Designing an antibody Fv against thioredoxin

Our target is thioredoxin: METQIEHLNVKSIIENNGNVLLDFYAEWCGPCQKLLPTIHKLTDELKDDVLIQKVDVDDYQELAAKYSIRNIPTLIFFKNGKPVDRHTGLITERNLRDKINRLA

Our starting binder is an antibody Fv: VH: QVQLVESGGGVVQPGGSLRLSCAASGFTSSSNVMHWVRQVPGKGLEWVAIITHDGLLKYYADSVQGRFTISRDNSKKTLFLRMNSLRAEDTAVYYCAKLEGRRIGFAYWGQGTLVTVSS VL: DIQMTQSPSTLSASVGDRVTITCRASQGIKTPVAWYQQKPGKAPKLLIYKASNLQSGVPSRFSGSGSGTEFTLTITSLQPEDFATYYCQQTYDGFTFGQGTKVEIK

The site takes in target Glu27, Trp28 and Cys29 in a loop, then Gly30, Pro31 and Gln33 in the following helix. Nearby lie Asp56 on a strand, a loop from Val57 to Asp59, a helix bearing Gln61, Glu62 and Ala65, and a loop from Ile69 to Ile72.

Binder residues carry the label VH or VL and are numbered sequentially along each chain; unlabelled residues are the target's. All the structures and binding changes we discuss are computed, not measured in the lab. Each variant is built from, and compared with, the best design so far, which we call the reference.

1. We begin with VH Y59V, in CDR-H2. The tyrosine rests against target Trp28 and Ile72 and hydrogen-bonds to the Ile72 backbone. Binding after this substitution is predicted to be reduced, so the starting design stays our reference. The variant cannot be placed reliably on the target. Valine has neither the ring nor the hydroxyl, and probably cannot span the same gap.

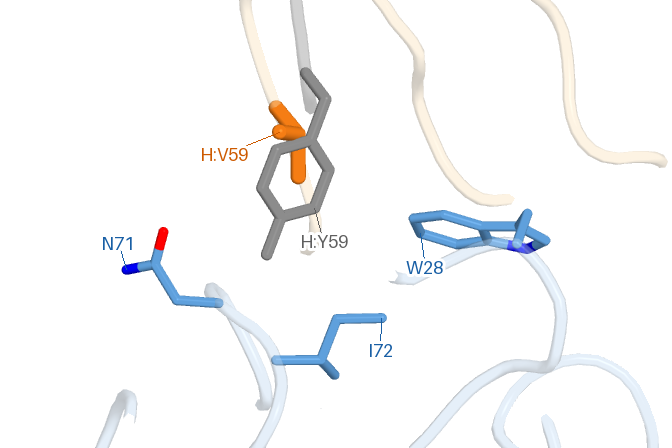
VH Y59V beside target Trp28, Asn71 and Ile72, with the old side chain gray, the new one orange and target residues blue. Here and below, any dashes link polar atoms that lie close in one sampled model; the description keeps to bonds found in a majority of the models.

2. Next we pair VH H53P with VH R102A. The histidine, in CDR-H2, touches Gln61, and the arginine, in CDR-H3, forms a salt bridge with Asp59. With both changes, the binder is predicted to hold the target less firmly, and neither is kept. No dependable binding arrangement emerges. Proline may distort its loop and alanine removes a charge, but we cannot separate their effects.

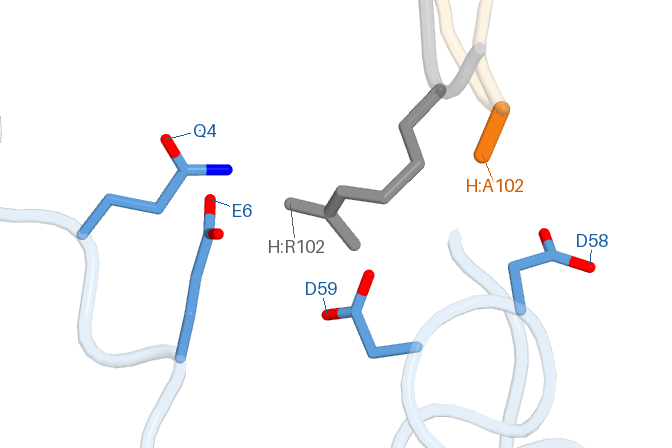
VH R102A, with the variant laid onto the earlier design's pose, near target Gln4, Glu6, Asp58 and Asp59.

3. VH Y59D puts aspartate in place of the tyrosine that meets Trp28 and Ile72. Against the reference, the variant is computed to be worse, and tyrosine stays. Its position on the target is uncertain. A short, charged side chain is plausibly a poor partner for these two hydrophobic residues.

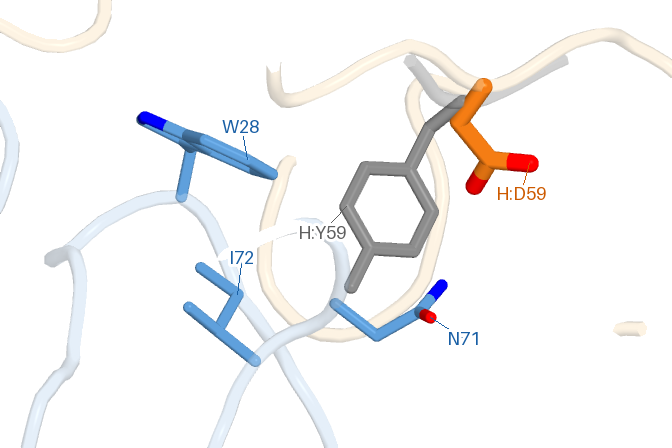
VH Y59D with target Trp28, Asn71 and Ile72.

4. VH V33N changes a CDR-H1 valine that only grazes Asp58 and Gln61. Predicted binding after the substitution is improved, and this variant becomes the reference. The asparagine hydrogen-bonds to Asp58. The likely lesson is that an amide can engage a polar patch to which valine, though similar in size, offers little.

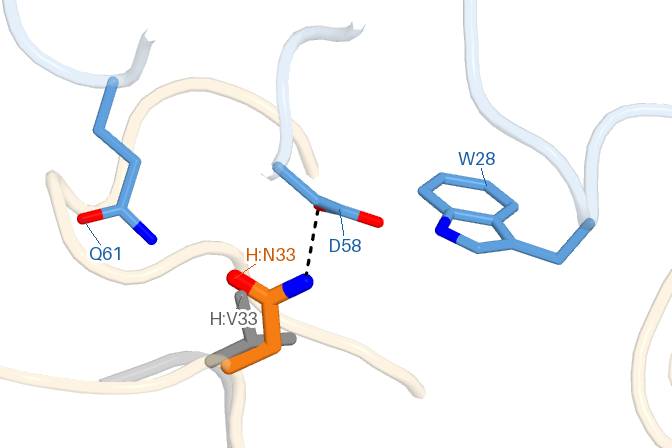
VH V33N with target Trp28, Asp58 and Gln61.

5. VH R102K exchanges the arginine that pairs with Asp59 for lysine. With it, the binder is expected to grip less firmly, so we keep arginine. The lysine forms salt bridges with Glu27, Asp56 and Asp59, and its own contacts do not explain the result. The cost may lie elsewhere: amid some new packing, VL Asp93 leaves Gly30 for Gln33, and VL Tyr92 loses Gln33.

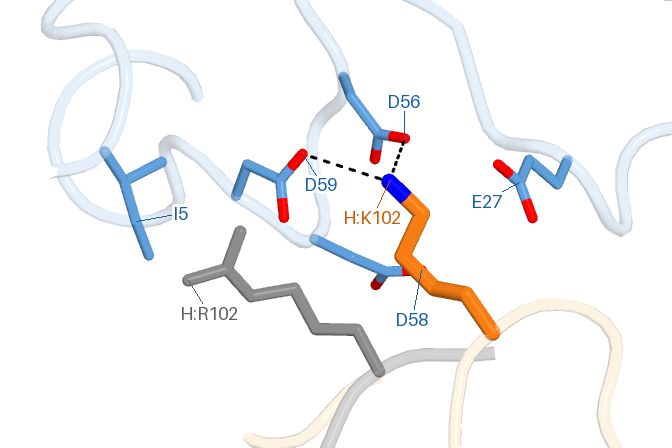
VH R102K with target Ile5, Glu27, Asp56, Asp58 and Asp59.

6. VL F95M takes us to CDR-L3, where the phenylalanine lies against Trp28. Compared with the reference, the prediction is far worse, and the substitution is dropped. We have no trustworthy model of this complex, but flexible methionine may be unable to support the tryptophan as a flat, rigid ring does.

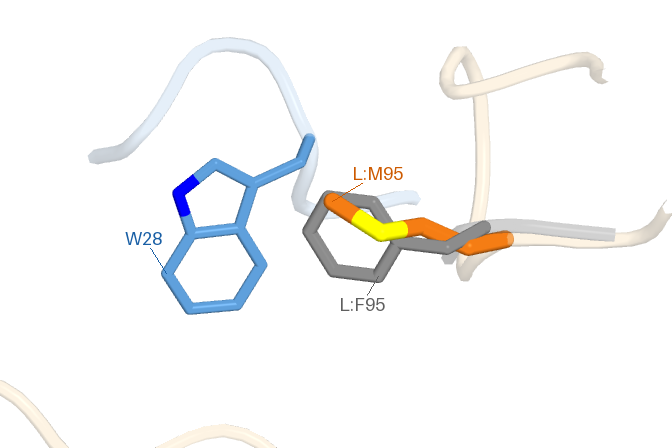
VL F95M, with the variant laid onto the earlier design's pose, beside target Trp28.

7. Next door is VL G94L. The glycine makes a backbone-to-backbone hydrogen bond with Trp28. Binding after this change is predicted to be greatly improved, giving us a new reference. Leucine preserves the bond and adds side-chain packing against Trp28. VH Thr52 now touches Trp28 too, and VH Tyr59 hydrogen-bonds to Asn71. Enclosing the tryptophan more fully probably accounts for much of the gain.

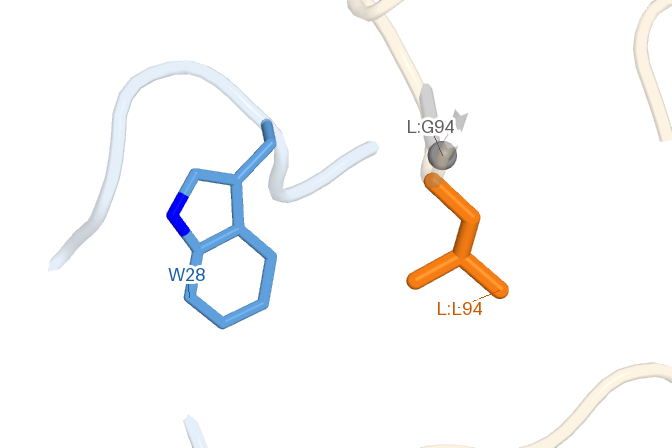
VL G94L with target Trp28.

8. VL D93Y replaces a CDR-L3 aspartate that sits against Gly30 and hydrogen-bonds to its backbone. With tyrosine here, the modelled hold is far less firm, and the reference stands. The variant finds no convincing placement. A small carboxylate can accept a hydrogen bond from an exposed backbone amide at the start of a helix, a role the bulky ring probably cannot fill.

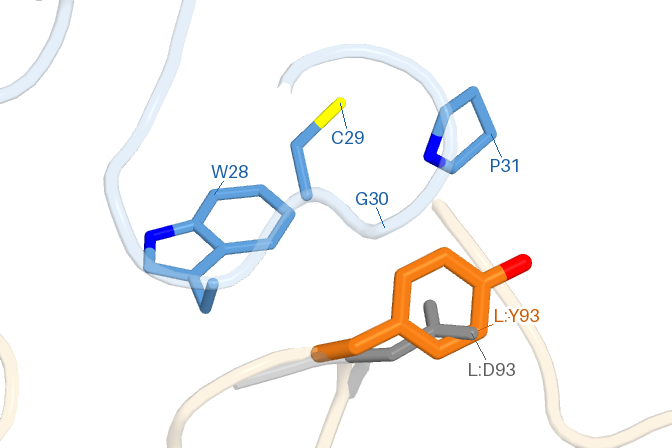
VL D93Y, with the variant laid onto the earlier design's pose, near target Trp28, Cys29, Gly30 and Pro31.

9. VH L57S alters a CDR-H2 leucine lying along Ile69, Arg70, Asn71 and Ile72. Set against the reference, it is computed to be far worse, and we leave it behind. Serine touches Arg70 and hydrogen-bonds to the backbones of Ile69 and Arg70. However, VH Asp54 loses Ala65, and VH Tyr59 loses its Asn71 bond and Ile72 packing. New polar bonds apparently cannot make up for hydrophobic bulk here.

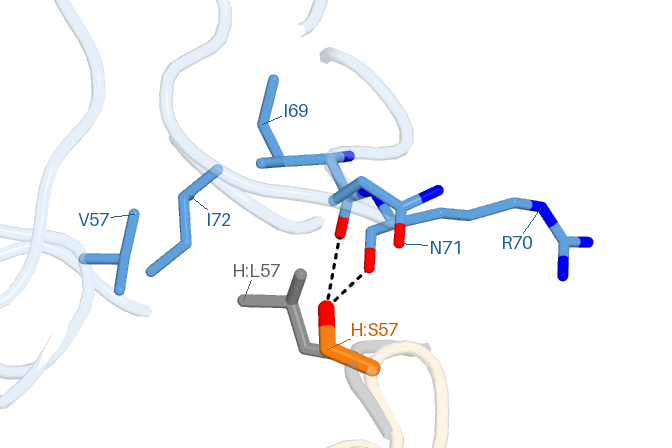
VH L57S with target Val57, Ile69, Arg70, Asn71 and Ile72.

10. VL D93L puts leucine where the aspartate bonds to the Gly30 backbone. Predicted binding afterward is sharply reduced, so aspartate remains. Leucine contacts Gln33 instead, and the binder shifts, with CDR-H2 gaining contacts at Trp28, Cys29 and Pro31 and giving up others at Ala65, Ser68 and Ile69. This suggests that the Gly30 bond helps position the whole Fv.

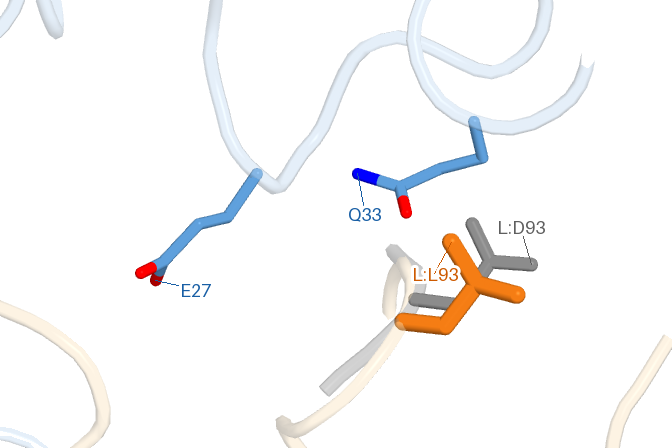
VL D93L, with the old binder laid onto the new pose, near target Glu27 and Gln33.

11. In VH Y59N, asparagine replaces the tyrosine, which by now bonds to Asn71 as well as engaging Trp28 and Ile72. The binder is predicted to hold on much less firmly, and the reference is unchanged. The modelled complex is too uncertain to read. Asparagine can form hydrogen bonds, but presumably lacks the necessary reach and packing surface.

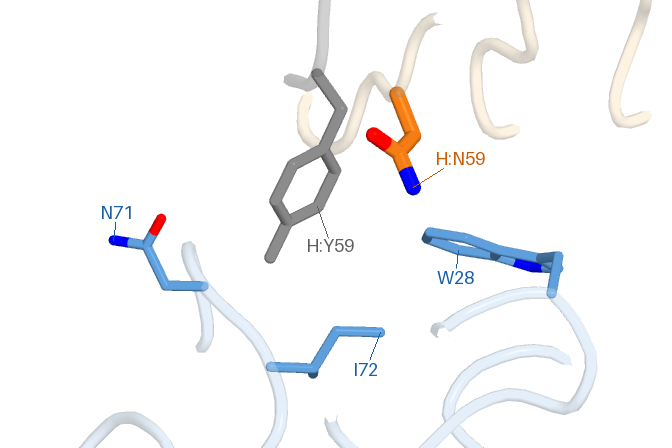
VH Y59N with target Trp28, Asn71 and Ile72.

12. Now consider VH Y59I/VL Y92R. The VH tyrosine engages Trp28, Asn71 and Ile72, while the VL tyrosine, in CDR-L3, leans on Gln33. Relative to the reference, the pair is predicted to be far worse, and both are discarded. The arginine still touches Gln33, but the isoleucine retains only Trp28. Losing the Asn71 and Ile72 contacts is a plausible cause, though the VL substitution may contribute.

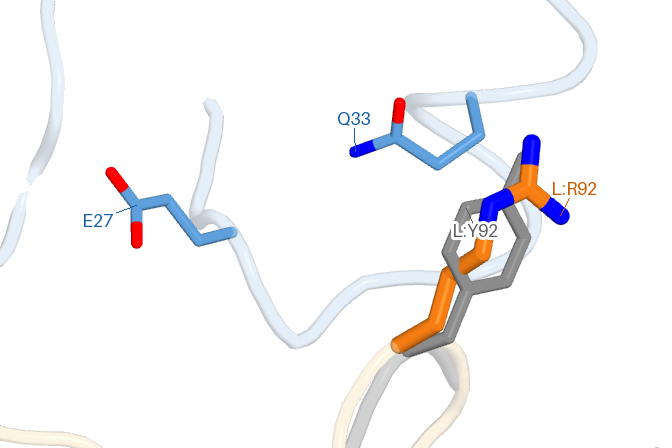
VL Y92R with target Glu27 and Gln33.

13. VL D93N turns the carboxylate facing Gly30 into an amide. Binding after this substitution is computed to fall steeply, and we retain aspartate. Asparagine touches Gln33 instead of Gly30, while CDR-H2 loses contacts with Ala65, Ser68 and Arg70. Since the two side chains are nearly the same shape, the negative charge itself probably matters.

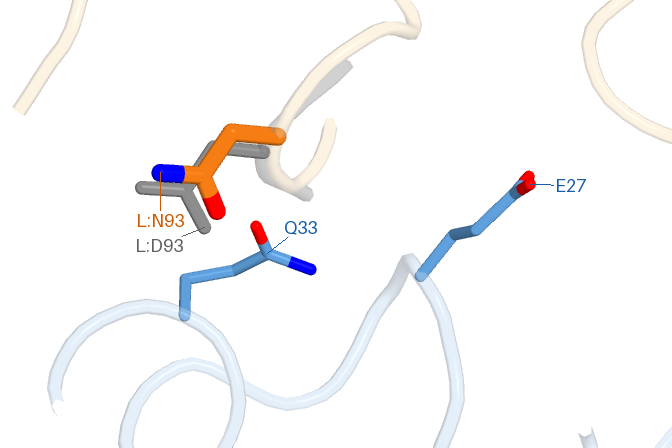
VL D93N, with the old binder laid onto the new pose, near target Glu27 and Gln33.

14. VL F95Y adds a hydroxyl to the ring that meets Trp28. With it, the expected grip is far weaker, so phenylalanine stays. Tyrosine still contacts Trp28, and VH Arg103 gains a salt bridge to Glu27, but VH Thr52 loses Trp28 and VH Leu56 loses Arg70. These changes do not readily explain so large a drop. Perhaps the hydroxyl is hard to accommodate in a snug, nonpolar space.

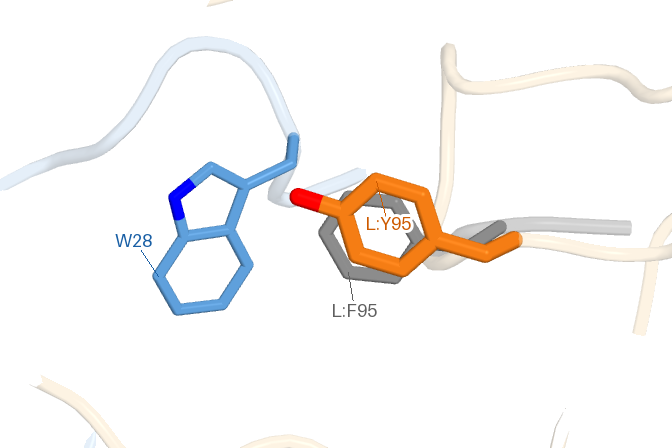
VL F95Y with target Trp28.

15. VH Y59E brings glutamate to the position that engages Trp28, Asn71 and Ile72. Against the reference, the computed result is worse, and the change is not carried forward. Glutamate merely brushes Trp28 and makes none of the tyrosine's hydrogen bonds. Here too, the ring and its hydroxyl seem to be missed.

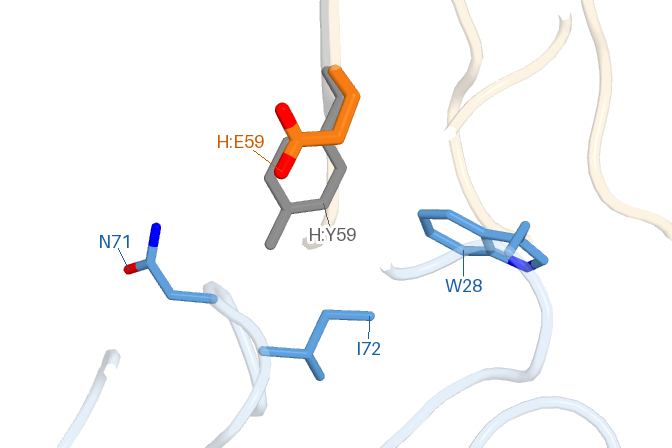
VH Y59E with target Trp28, Asn71 and Ile72.

16. VH D54T/L57I changes two CDR-H2 residues. The aspartate touches Ala65, and the leucine runs along Ile69 to Ile72. Binding after the pair is predicted to improve, and this becomes the reference. Threonine contacts Gln61 and Ala65, while isoleucine meets Val57, Ile69 and Arg70. VH Asn33 adds a bond to Gln61, VH Leu56 trades Ser68 for Ala65, and VH Thr52 leaves Trp28. The loop may fit the target helix better, but we cannot credit either substitution alone.

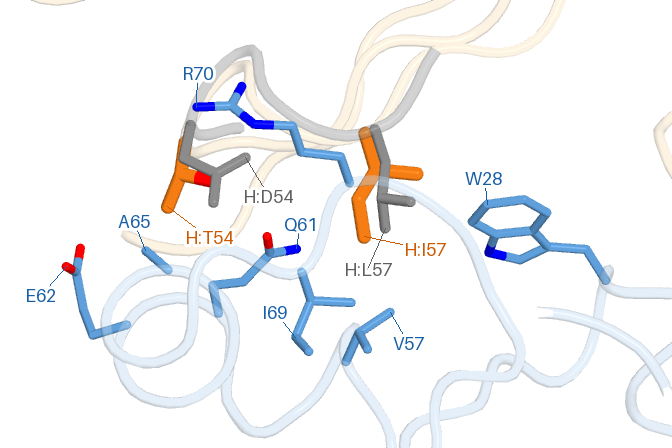
VH D54T/L57I with target Trp28, Val57, Gln61, Glu62, Ala65, Ile69 and Arg70.

17. VH S31D/VL L94I involves both chains. The serine, in CDR-H1, hydrogen-bonds to Gln61 and the Asp58 backbone; the leucine meets Trp28 through both side chain and backbone. With these substitutions, the binder is predicted to hold far less firmly, and we keep neither. The aspartate has no consistent target contact, and the isoleucine preserves only the backbone bond. Repulsion from the acidic loop, lost Trp28 packing, or both could be responsible.

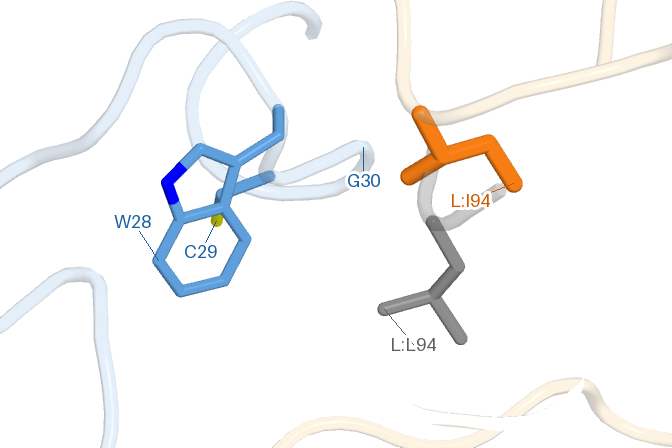
VL L94I with target Trp28, Cys29 and Gly30.

18. VH Y59D is now made in the current reference, where the tyrosine contacts Trp28 and Ile72 and bonds to the Ile72 backbone. By comparison, the variant is predicted to be far worse, and tyrosine is retained. Aspartate makes no lasting contact with the target, although VH Arg103 picks up Glu27. It is probably too short and too polar for this surface.

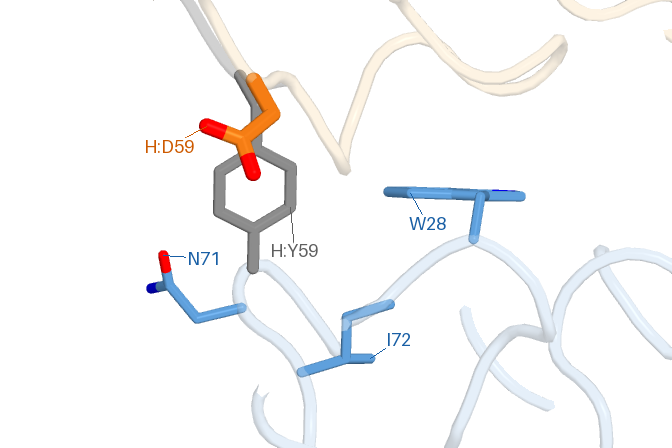
VH Y59D with target Trp28, Asn71 and Ile72.

The best design overall carries VH V33N/D54T/L57I and VL G94L. It is predicted to bind far better than the start, and its interface is modelled with confidence.

Here is its sequence: VH: QVQLVESGGGVVQPGGSLRLSCAASGFTSSSNNMHWVRQVPGKGLEWVAIITHTGLIKYYADSVQGRFTISRDNSKKTLFLRMNSLRAEDTAVYYCAKLEGRRIGFAYWGQGTLVTVSS VL: DIQMTQSPSTLSASVGDRVTITCRASQGIKTPVAWYQQKPGKAPKLLIYKASNLQSGVPSRFSGSGSGTEFTLTITSLQPEDFATYYCQQTYDLFTFGQGTKVEIK

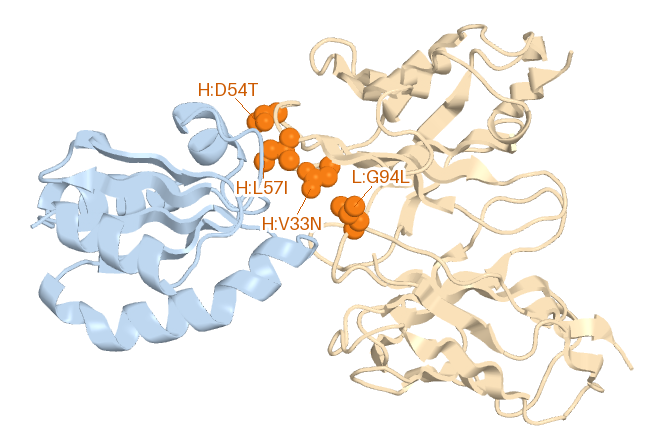
The whole final complex, with the target pale blue, the binder pale orange and the side chains that differ from the start as orange spheres.

So what does this thioredoxin want from a binder? The predictions favor a hydrophobic enclosure for target Trp28, built from VH Ile50, VH Tyr59, VL Leu94 and VL Phe95. They prefer a plain phenyl ring at VL 95, and at VL 94 a leucine that adds packing while preserving the backbone bond. At VH 59 they favor tyrosine, which reaches both Trp28 and the Ile72 backbone. Beside it, VH 57 is best served by a branched hydrophobic residue, with isoleucine favored in the company of VH Thr54.

Around that core, the predictions favor specific polar partners: VL Asp93 for the Gly30 backbone, and small, neutral VH Ser31 and VH Asn33 for Asp58 and Gln61. They also favor VH Arg102, which in the final model forms salt bridges with Glu27, Asp56, Asp58 and Asp59.

They argue against removing the ring at VH 59, shrinking VH 57 to serine, or giving up the charge at VL 93. They also caution against assuming that similar residues are interchangeable, since lysine at VH 102, asparagine at VL 93 and tyrosine at VL 95 all weaken predicted binding.